Designing a nanobody against the probable Fe(2+)-trafficking protein

The surface this nanobody covers on the probable Fe(2+)-trafficking protein is part helix and part loop. The helices present a mixture of nonpolar, polar and charged side chains, while one loop brings a tyrosine between two prolines and another a pair of methionines.

The target sequence is MTRTVMCRKYQEELPGLERPPYPGAKGQDIFEHISQKAWADWQKHQTMLINEKRLNMMNAEDRKFLQAEMDKFFAGEEYAQAEGYVPPAE

The starting nanobody is QVQLQESGGGLVQPGGSLRLSCAASGFTISDSFMSWVRQAPGEGREWVSSILVKGGFTWYADSVKGRFTIARDNVKNTLYLLMDSLKSDDTAVYYCAKHYNILSIEDAEYWGQGTQVTVSS

In silico complex, binder last:
Amino acid sequence: MTRTVMCRKYQEELPGLERPPYPGAKGQDIFEHISQKAWADWQKHQTMLINEKRLNMMNAEDRKFLQAEMDKFFAGEEYAQAEGYVPPAE
Amino acid sequence: QVQLQESGGGLVQPGGSLRLSCAASGFTISDSFMSWVRQAPGEGREWVSSILVKGGFTWYADSVKGRFTIARDNVKNTLYLLMDSLKSDDTAVYYCAKHYNILSIEDAEYWGQGTQVTVSS
């Protein structure tokens, strides 16, 4: 009954969201690749960021900051490294 | 078919309390990001508070933190804003809104008609 996804953040099959949390391609990507658990963990982290940084959600720069943090949270270090990060090699 | 109807506004003295209600129809609030936004005459809209009802996550603007509480009743499909320690700067029309997430608050899918809150002695 509960649909599952291979969760990008936790690298395991976990229950997925019931519907996309955003319209468009970003929402569809999260729906297909981010588990309920990862989404809930992001909500906890997002709450900490809003409170600690005293963000104003009517401020475009504060929204842009939060968006960037969400992208980093879900991308995982493995995905970020694979997409464009090349560590300096000796 | 989605409708949001605010109520509970009124005239109150500084230091007083009010409870605003936002009755929702055409969707289930338990699956939604919802917000309270206010607008004083001649000013822009000001974010007040948001909730992701599933999971119980709440957020508050710095100007209302500690004084206002966002809450809900999933059975009545109603969102609340509990306002304490009201100040004259809280005078505004208060709107509830449904949106996809906290990042889309300016582009809310639906807005209510608003309820007036006036704080004066």

All structures and binding effects here are computed predictions, not experimental findings. Residues are numbered sequentially along each chain, without an antibody numbering scheme. Each design edits the current lead, the best binder so far. At first that is the starting nanobody, which cannot be placed on the target with confidence.

Applied to the starting nanobody, Phe57Thr with Trp59Ser in CDR2 is predicted to disfavor binding. Two aromatic side chains give way to small hydroxyl-bearing ones, which plausibly leaves less surface to bury. Neither version has a reliable pose, so no particular contact can be blamed.

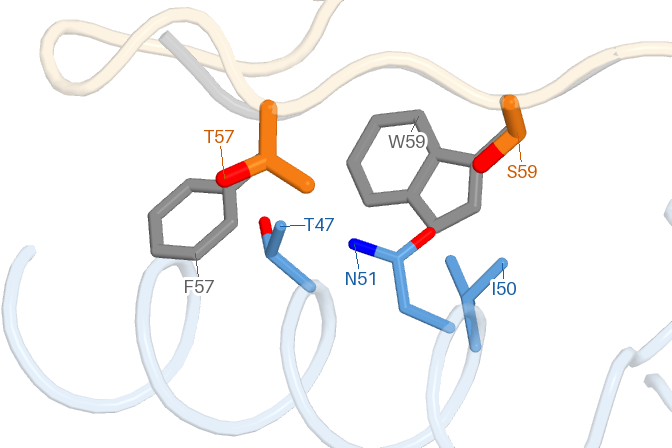
Phe57Thr and Trp59Ser near target Thr47, Ile50 and Asn51, with the old binder laid onto the new pose, old side chains in gray, new ones in orange and target residues in blue. Here and below, any dashes link polar atoms that lie close in one sampled model; the description keeps to bonds found in a majority of the models.

Ile105Phe, in CDR3, is predicted to weaken binding. The position stays hydrophobic, so the bulk or flatness of the ring may be the trouble, though the placement is too uncertain to tell.

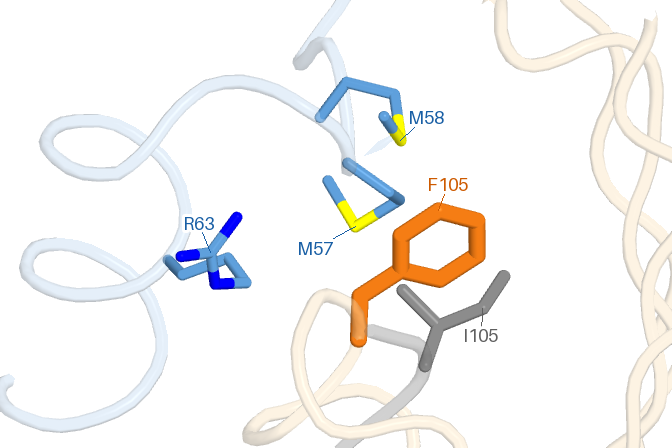
Ile105Phe with target Met57, Met58 and Arg63.

The binder with Phe57Gln and Trp59Tyr is expected to bind less avidly than the current lead. Position 59 keeps a smaller ring and position 57 turns polar. Lost nonpolar area in CDR2 is again a possible cause, with no dependable pose to check it against.

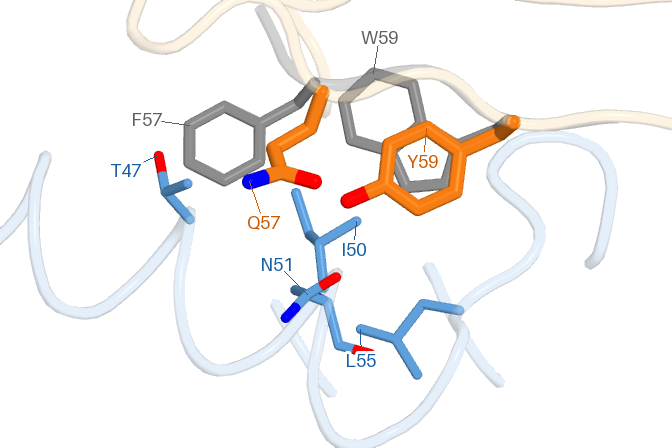
Phe57Gln and Trp59Tyr near target Thr47, Ile50, Asn51 and Leu55, with the old binder laid onto the new pose.

Following Leu52Gln in CDR2, the modelled complex is about equally stable. Indifference to an amide suggests that this leucine contributes little, although the binder's orientation remains unsettled. The edit is not kept.

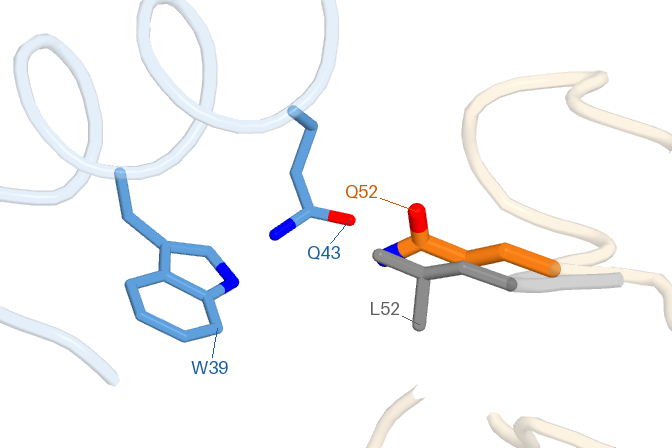
Leu52Gln with target Trp39 and Gln43.

Together, Phe33Asn in CDR1 and Ile102Thr in CDR3 are computed to disfavor binding. Both replace a hydrophobic side chain with a smaller polar one that is costlier to take out of water. There are no trustworthy contacts, and this design cannot separate the two effects.

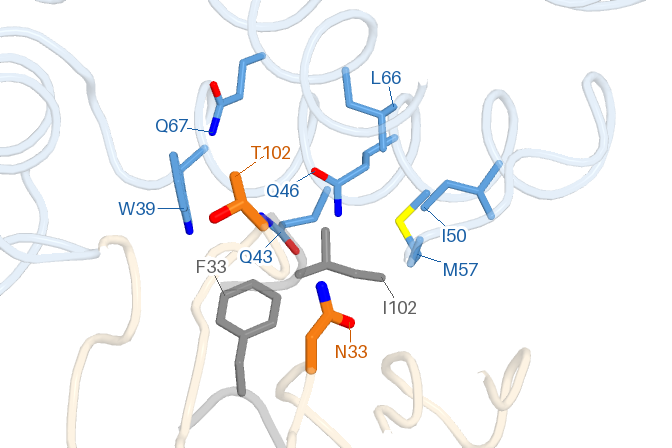
Phe33Asn and Ile102Thr with target Trp39, Gln43, Gln46, Ile50, Met57, Leu66 and Gln67.

The calculations predict that Trp59Leu in CDR2 with Leu103Ser in CDR3 weakens binding. Each edit trims nonpolar surface from its loop, but with the pose still undetermined, either or both could be responsible.

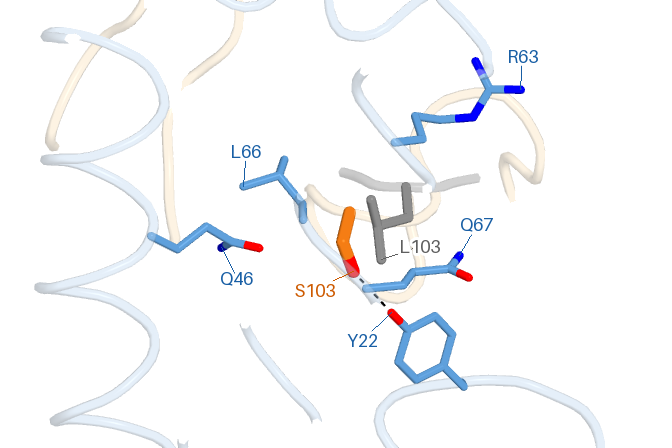
Leu103Ser with target Tyr22, Gln46, Arg63, Leu66 and Gln67.

With Leu103Lys alone, the binder is expected to hold the target less tightly than the current lead. A charge would be expensive if this position has to be buried, though that is an inference from chemistry, as neither binder settles into a clear position.

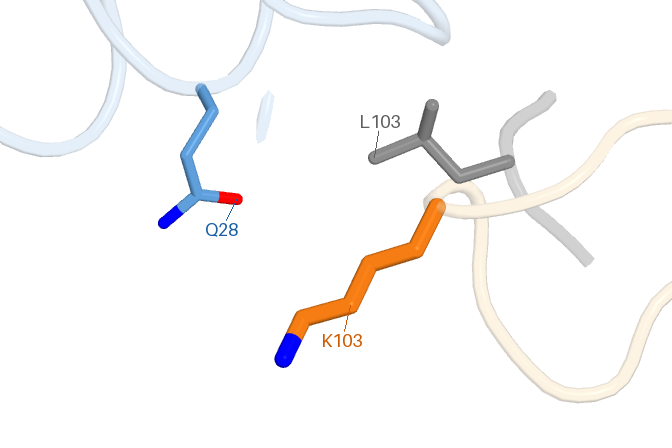
Leu103Lys near target Gln28, with the old binder laid onto the new pose.

After Phe33His in CDR1, the predicted complex is less stable. Histidine keeps a flat ring but is smaller and more polar, so a ring alone seems insufficient. No reliable contacts explain the result, and the starting nanobody remains the current lead.

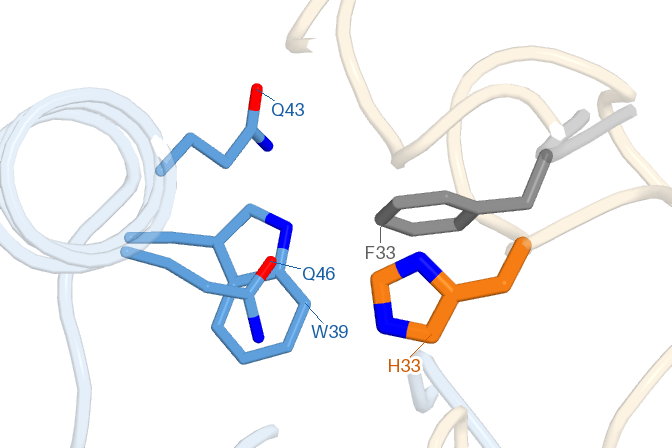
Phe33His with target Trp39, Gln43 and Gln46.

Applied to the current lead, Ile102Val in CDR3 is predicted to favor binding. The nanobody now takes a well-defined pose, with its Val102 resting against Gln46 on a target helix and Met57 on a target loop. Valine keeps isoleucine's branched, nonpolar character with one carbon fewer, which suggests a tight space that the longer side chain overfills. This design becomes the current lead.

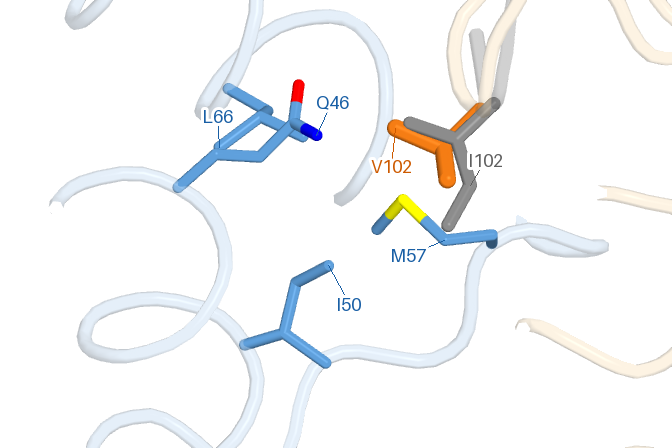
Ile102Val with target Gln46, Ile50, Met57 and Leu66.

Tyr100Glu, also in CDR3, is computed to weaken binding. In the current lead, Tyr100 lies against target Tyr22 and Pro23, the sort of ring-rich surface that suits an aromatic side chain. Glutamate offers a charge and no comparable face, and the pose becomes uncertain. Tyrosine stays.

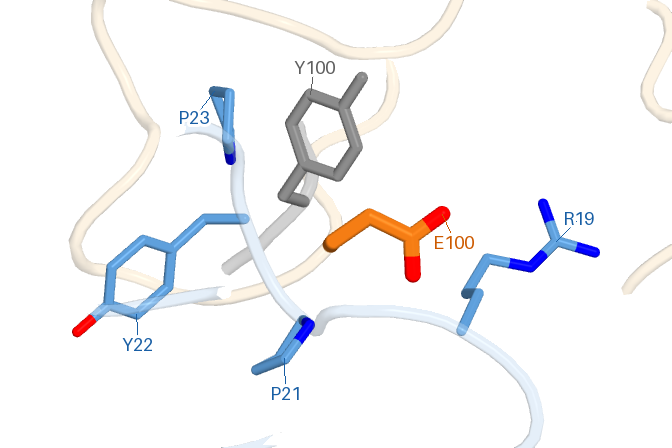
Tyr100Glu with target Arg19, Pro21, Tyr22 and Pro23.

The binder with Asn101Phe is expected to bind far less avidly than the current lead. Asn101, in CDR3, hydrogen-bonds to the backbone of target Pro21 and sits against target Tyr22. A phenyl ring cannot make that bond, and the edited binder has no dependable placement. In this setting, the loop may be unable to seat the ring well enough to repay the loss.

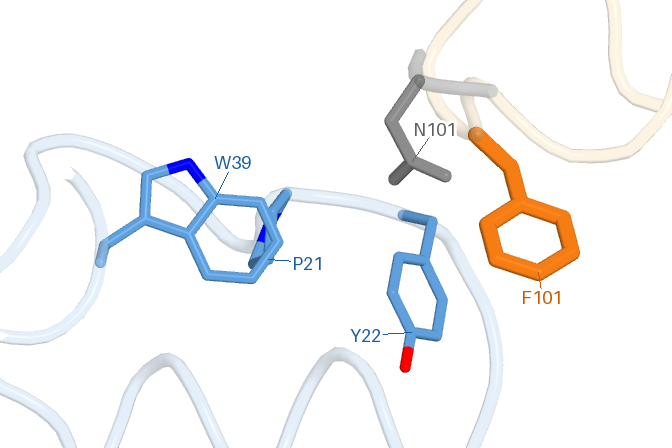
Asn101Phe with target Pro21, Tyr22 and Trp39.

Following Asn101Pro, the modelled complex is less stable. The hydrogen bond to target Pro21 goes and the binder shifts, leaving Pro101 against target Met57. Binder Val102 moves from target Met57 to Tyr22, while binder Phe33 and Trp47 pick up target Met57 and Met58, respectively. Meanwhile binder Trp59 loses target Met58, and binder Leu103 loses target Arg63. Proline probably reshapes CDR3, and the new contacts apparently do not make up for the old.

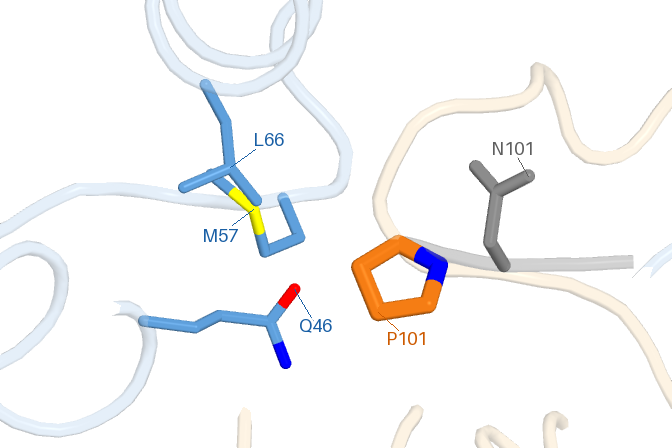
Asn101Pro near target Gln46, Met57 and Leu66, with the old binder laid onto the new pose.

The CDR3 pair Ile105Gln and Glu106Tyr is predicted to disfavor binding. In the current lead, Ile105 leans on target Met58 and Arg63, and Glu106 forms a salt bridge with that same arginine. Neither replacement keeps a lasting contact, although binder Trp47 gains one with target Met58. The loss could come from the nonpolar packing, the charge pair or both.

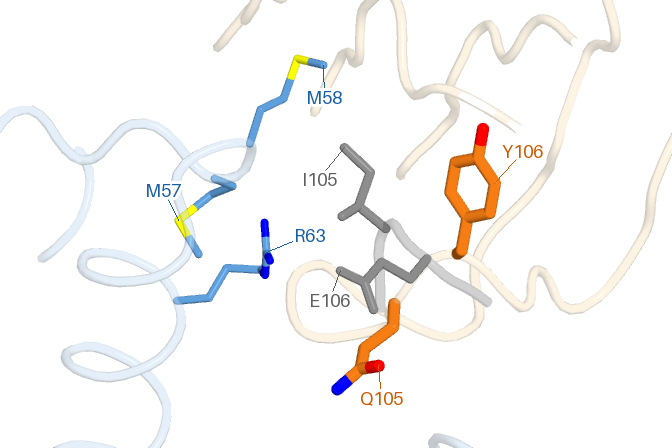
Ile105Gln and Glu106Tyr with target Met57, Met58 and Arg63.

In the calculations, Gly55Pro in CDR2 is predicted to strengthen binding. The glycine makes no consistent contact, whereas the proline ring meets Thr47 on a target helix. Proline also restricts the backbone, so it may lower the cost of ordering the loop. The current lead now carries Pro55 as well as Val102.

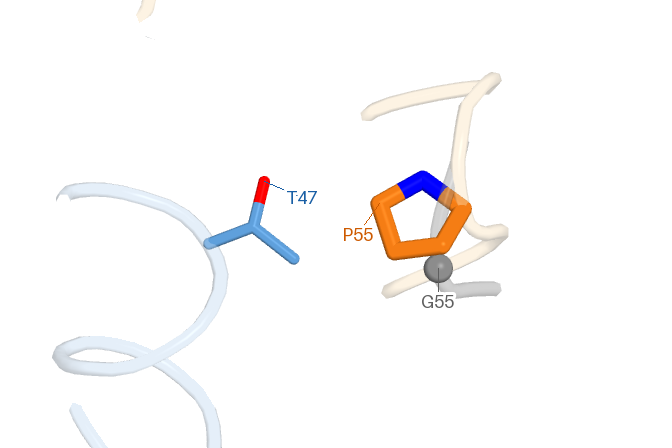
Gly55Pro with target Thr47.

With Tyr100Gly and Asn101Phe, the binder is expected to bind far more weakly than the current lead. Phe101 gives up the hydrogen bond to target Pro21 but reaches target Tyr22, Trp39 and Met70. Gly100 only grazes Pro21, where the tyrosine covered Tyr22 and Pro23. Losing that ring and loosening the backbone may outweigh the new packing, though Asn101Phe has also fared badly alone.

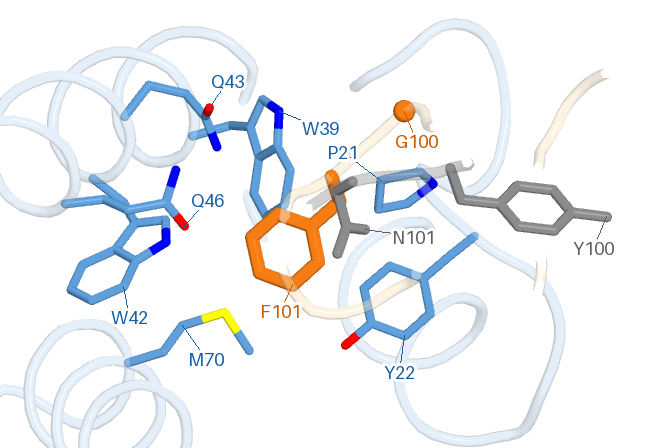
Tyr100Gly and Asn101Phe with target Pro21, Tyr22, Trp39, Trp42, Gln43, Gln46 and Met70.

After Val102Ile, which restores the starting residue, the predicted complex is far less stable. Valine's defined seat on target Gln46 and Met57 gives way to an uncertain pose, even with Pro55 present. So large an effect from one carbon supports the idea that room here is very limited.

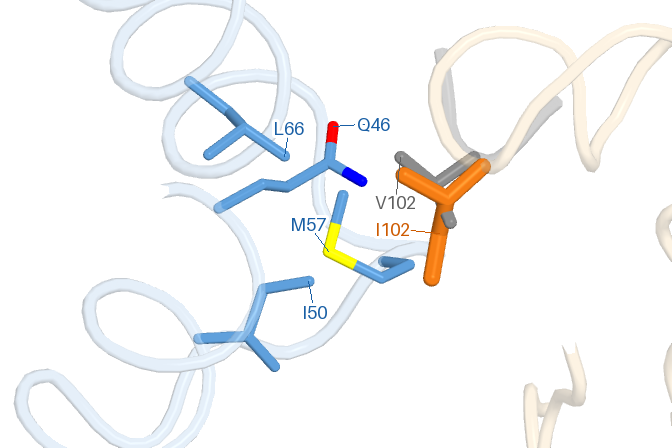
Val102Ile with target Gln46, Ile50, Met57 and Leu66.

Applied to the current lead, Tyr100Trp is predicted to be roughly neutral for binding. The indole keeps the contacts with target Tyr22 and Pro23 and extends to target Arg19, without evident benefit. Either aromatic seems able to cover this loop, and the current lead keeps its tyrosine.

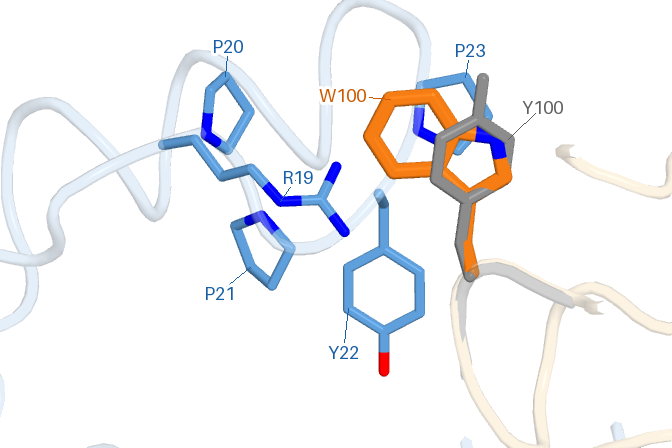
Tyr100Trp with target Arg19, Pro20, Pro21, Tyr22 and Pro23.

Val102Glu is computed to weaken binding severely. Glutamate brings extra length and a charge to the spot where valine meets target Gln46 and Met57, and the binder can no longer be placed reliably. Crowding could explain this as it does isoleucine, with the added cost of stripping water from a carboxylate.

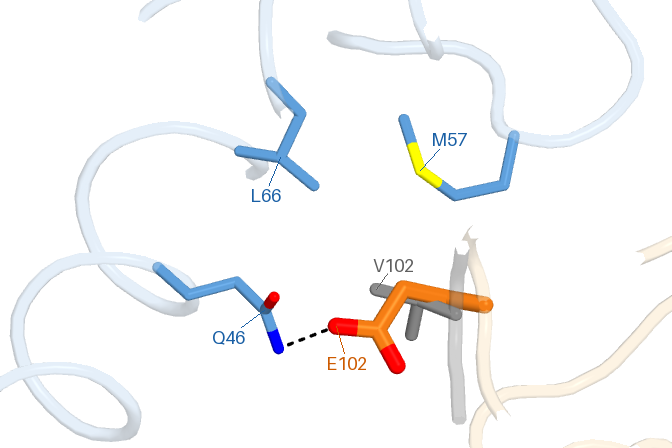
Val102Glu with target Gln46, Met57 and Leu66.

The binder with Asn101Phe and Ala108Pro, both in CDR3, is expected to bind more avidly than the current lead. Phe101 trades the backbone hydrogen bond to target Pro21 for packing against target Tyr22, Trp39 and Met70, aromatic and sulfur-bearing partners well suited to a phenyl ring. Position 108 has no steady contact before or after. Elsewhere, binder Glu106 adds packing against target Arg63, while target Arg19 loses both a salt bridge with binder Glu109 and a close, presumably repulsive approach to binder Lys98.

Pro108 may hold the loop in a shape that makes the ring worthwhile. But it is never tried alone, and the design with only Asn101Phe also lacked Pro55, so the gain belongs to the pair. Both edits are kept.

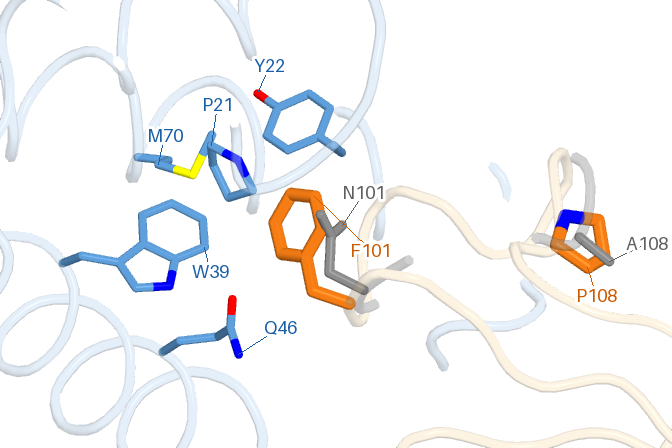
Asn101Phe and Ala108Pro with target Pro21, Tyr22, Trp39, Gln46 and Met70.

This last design is the best overall, carrying Gly55Pro, Asn101Phe, Ile102Val and Ala108Pro. Its interface is modelled with confidence, and it is predicted to bind far better than the starting nanobody.

Its sequence is QVQLQESGGGLVQPGGSLRLSCAASGFTISDSFMSWVRQAPGEGREWVSSILVKPGFTWYADSVKGRFTIARDNVKNTLYLLMDSLKSDDTAVYYCAKHYFVLSIEDPEYWGQGTQVTVSS

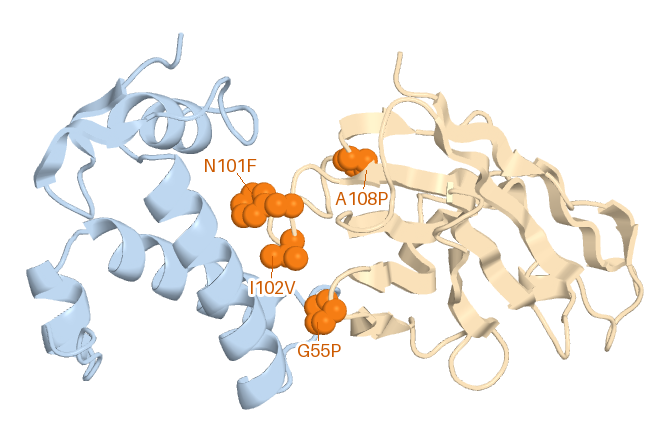
The whole final complex, with the target in pale blue, the binder in pale orange and the side chains that differ from the start as orange spheres.

What the predictions favor against this target is a largely nonpolar face built from CDR2 and CDR3. In CDR2, Pro55 meets target Thr47, Phe57 covers target Thr47, Ile50 and Asn51, and Ser50 touches target Met58. Binder Trp59 spreads over target Ile50, Asn56, Met57 and Met58 and hydrogen-bonds to the backbone of Leu55. Both large aromatics look worth keeping, though they are only ever changed in paired edits.

In CDR3, the predictions favor an aromatic at 100 for target Tyr22 and Pro23, and above all a compact valine at 102 for target Gln46 and Met57. Leucine at 103 lies along target Arg63, Leu66, Gln67 and Met70, isoleucine at 105 bridges target Met58 and Arg63, and glutamate at 106 pairs with that arginine. Phenylalanine at 101 reaches target Tyr22, Trp39 and Met70, but is favored only in the design that also has Pro55, Tyr100 and Pro108; otherwise the hydrogen-bonding asparagine does better.

The predictions argue against extra length at binder position 102, charge at 100, 102 or 103, proline at 101, phenylalanine at 105, and smaller polar substitutes for the binder's Phe33, Phe57 and Trp59. Hydrophobic side chains appear to pay on this surface only when they are the right size and the surrounding loop can seat them.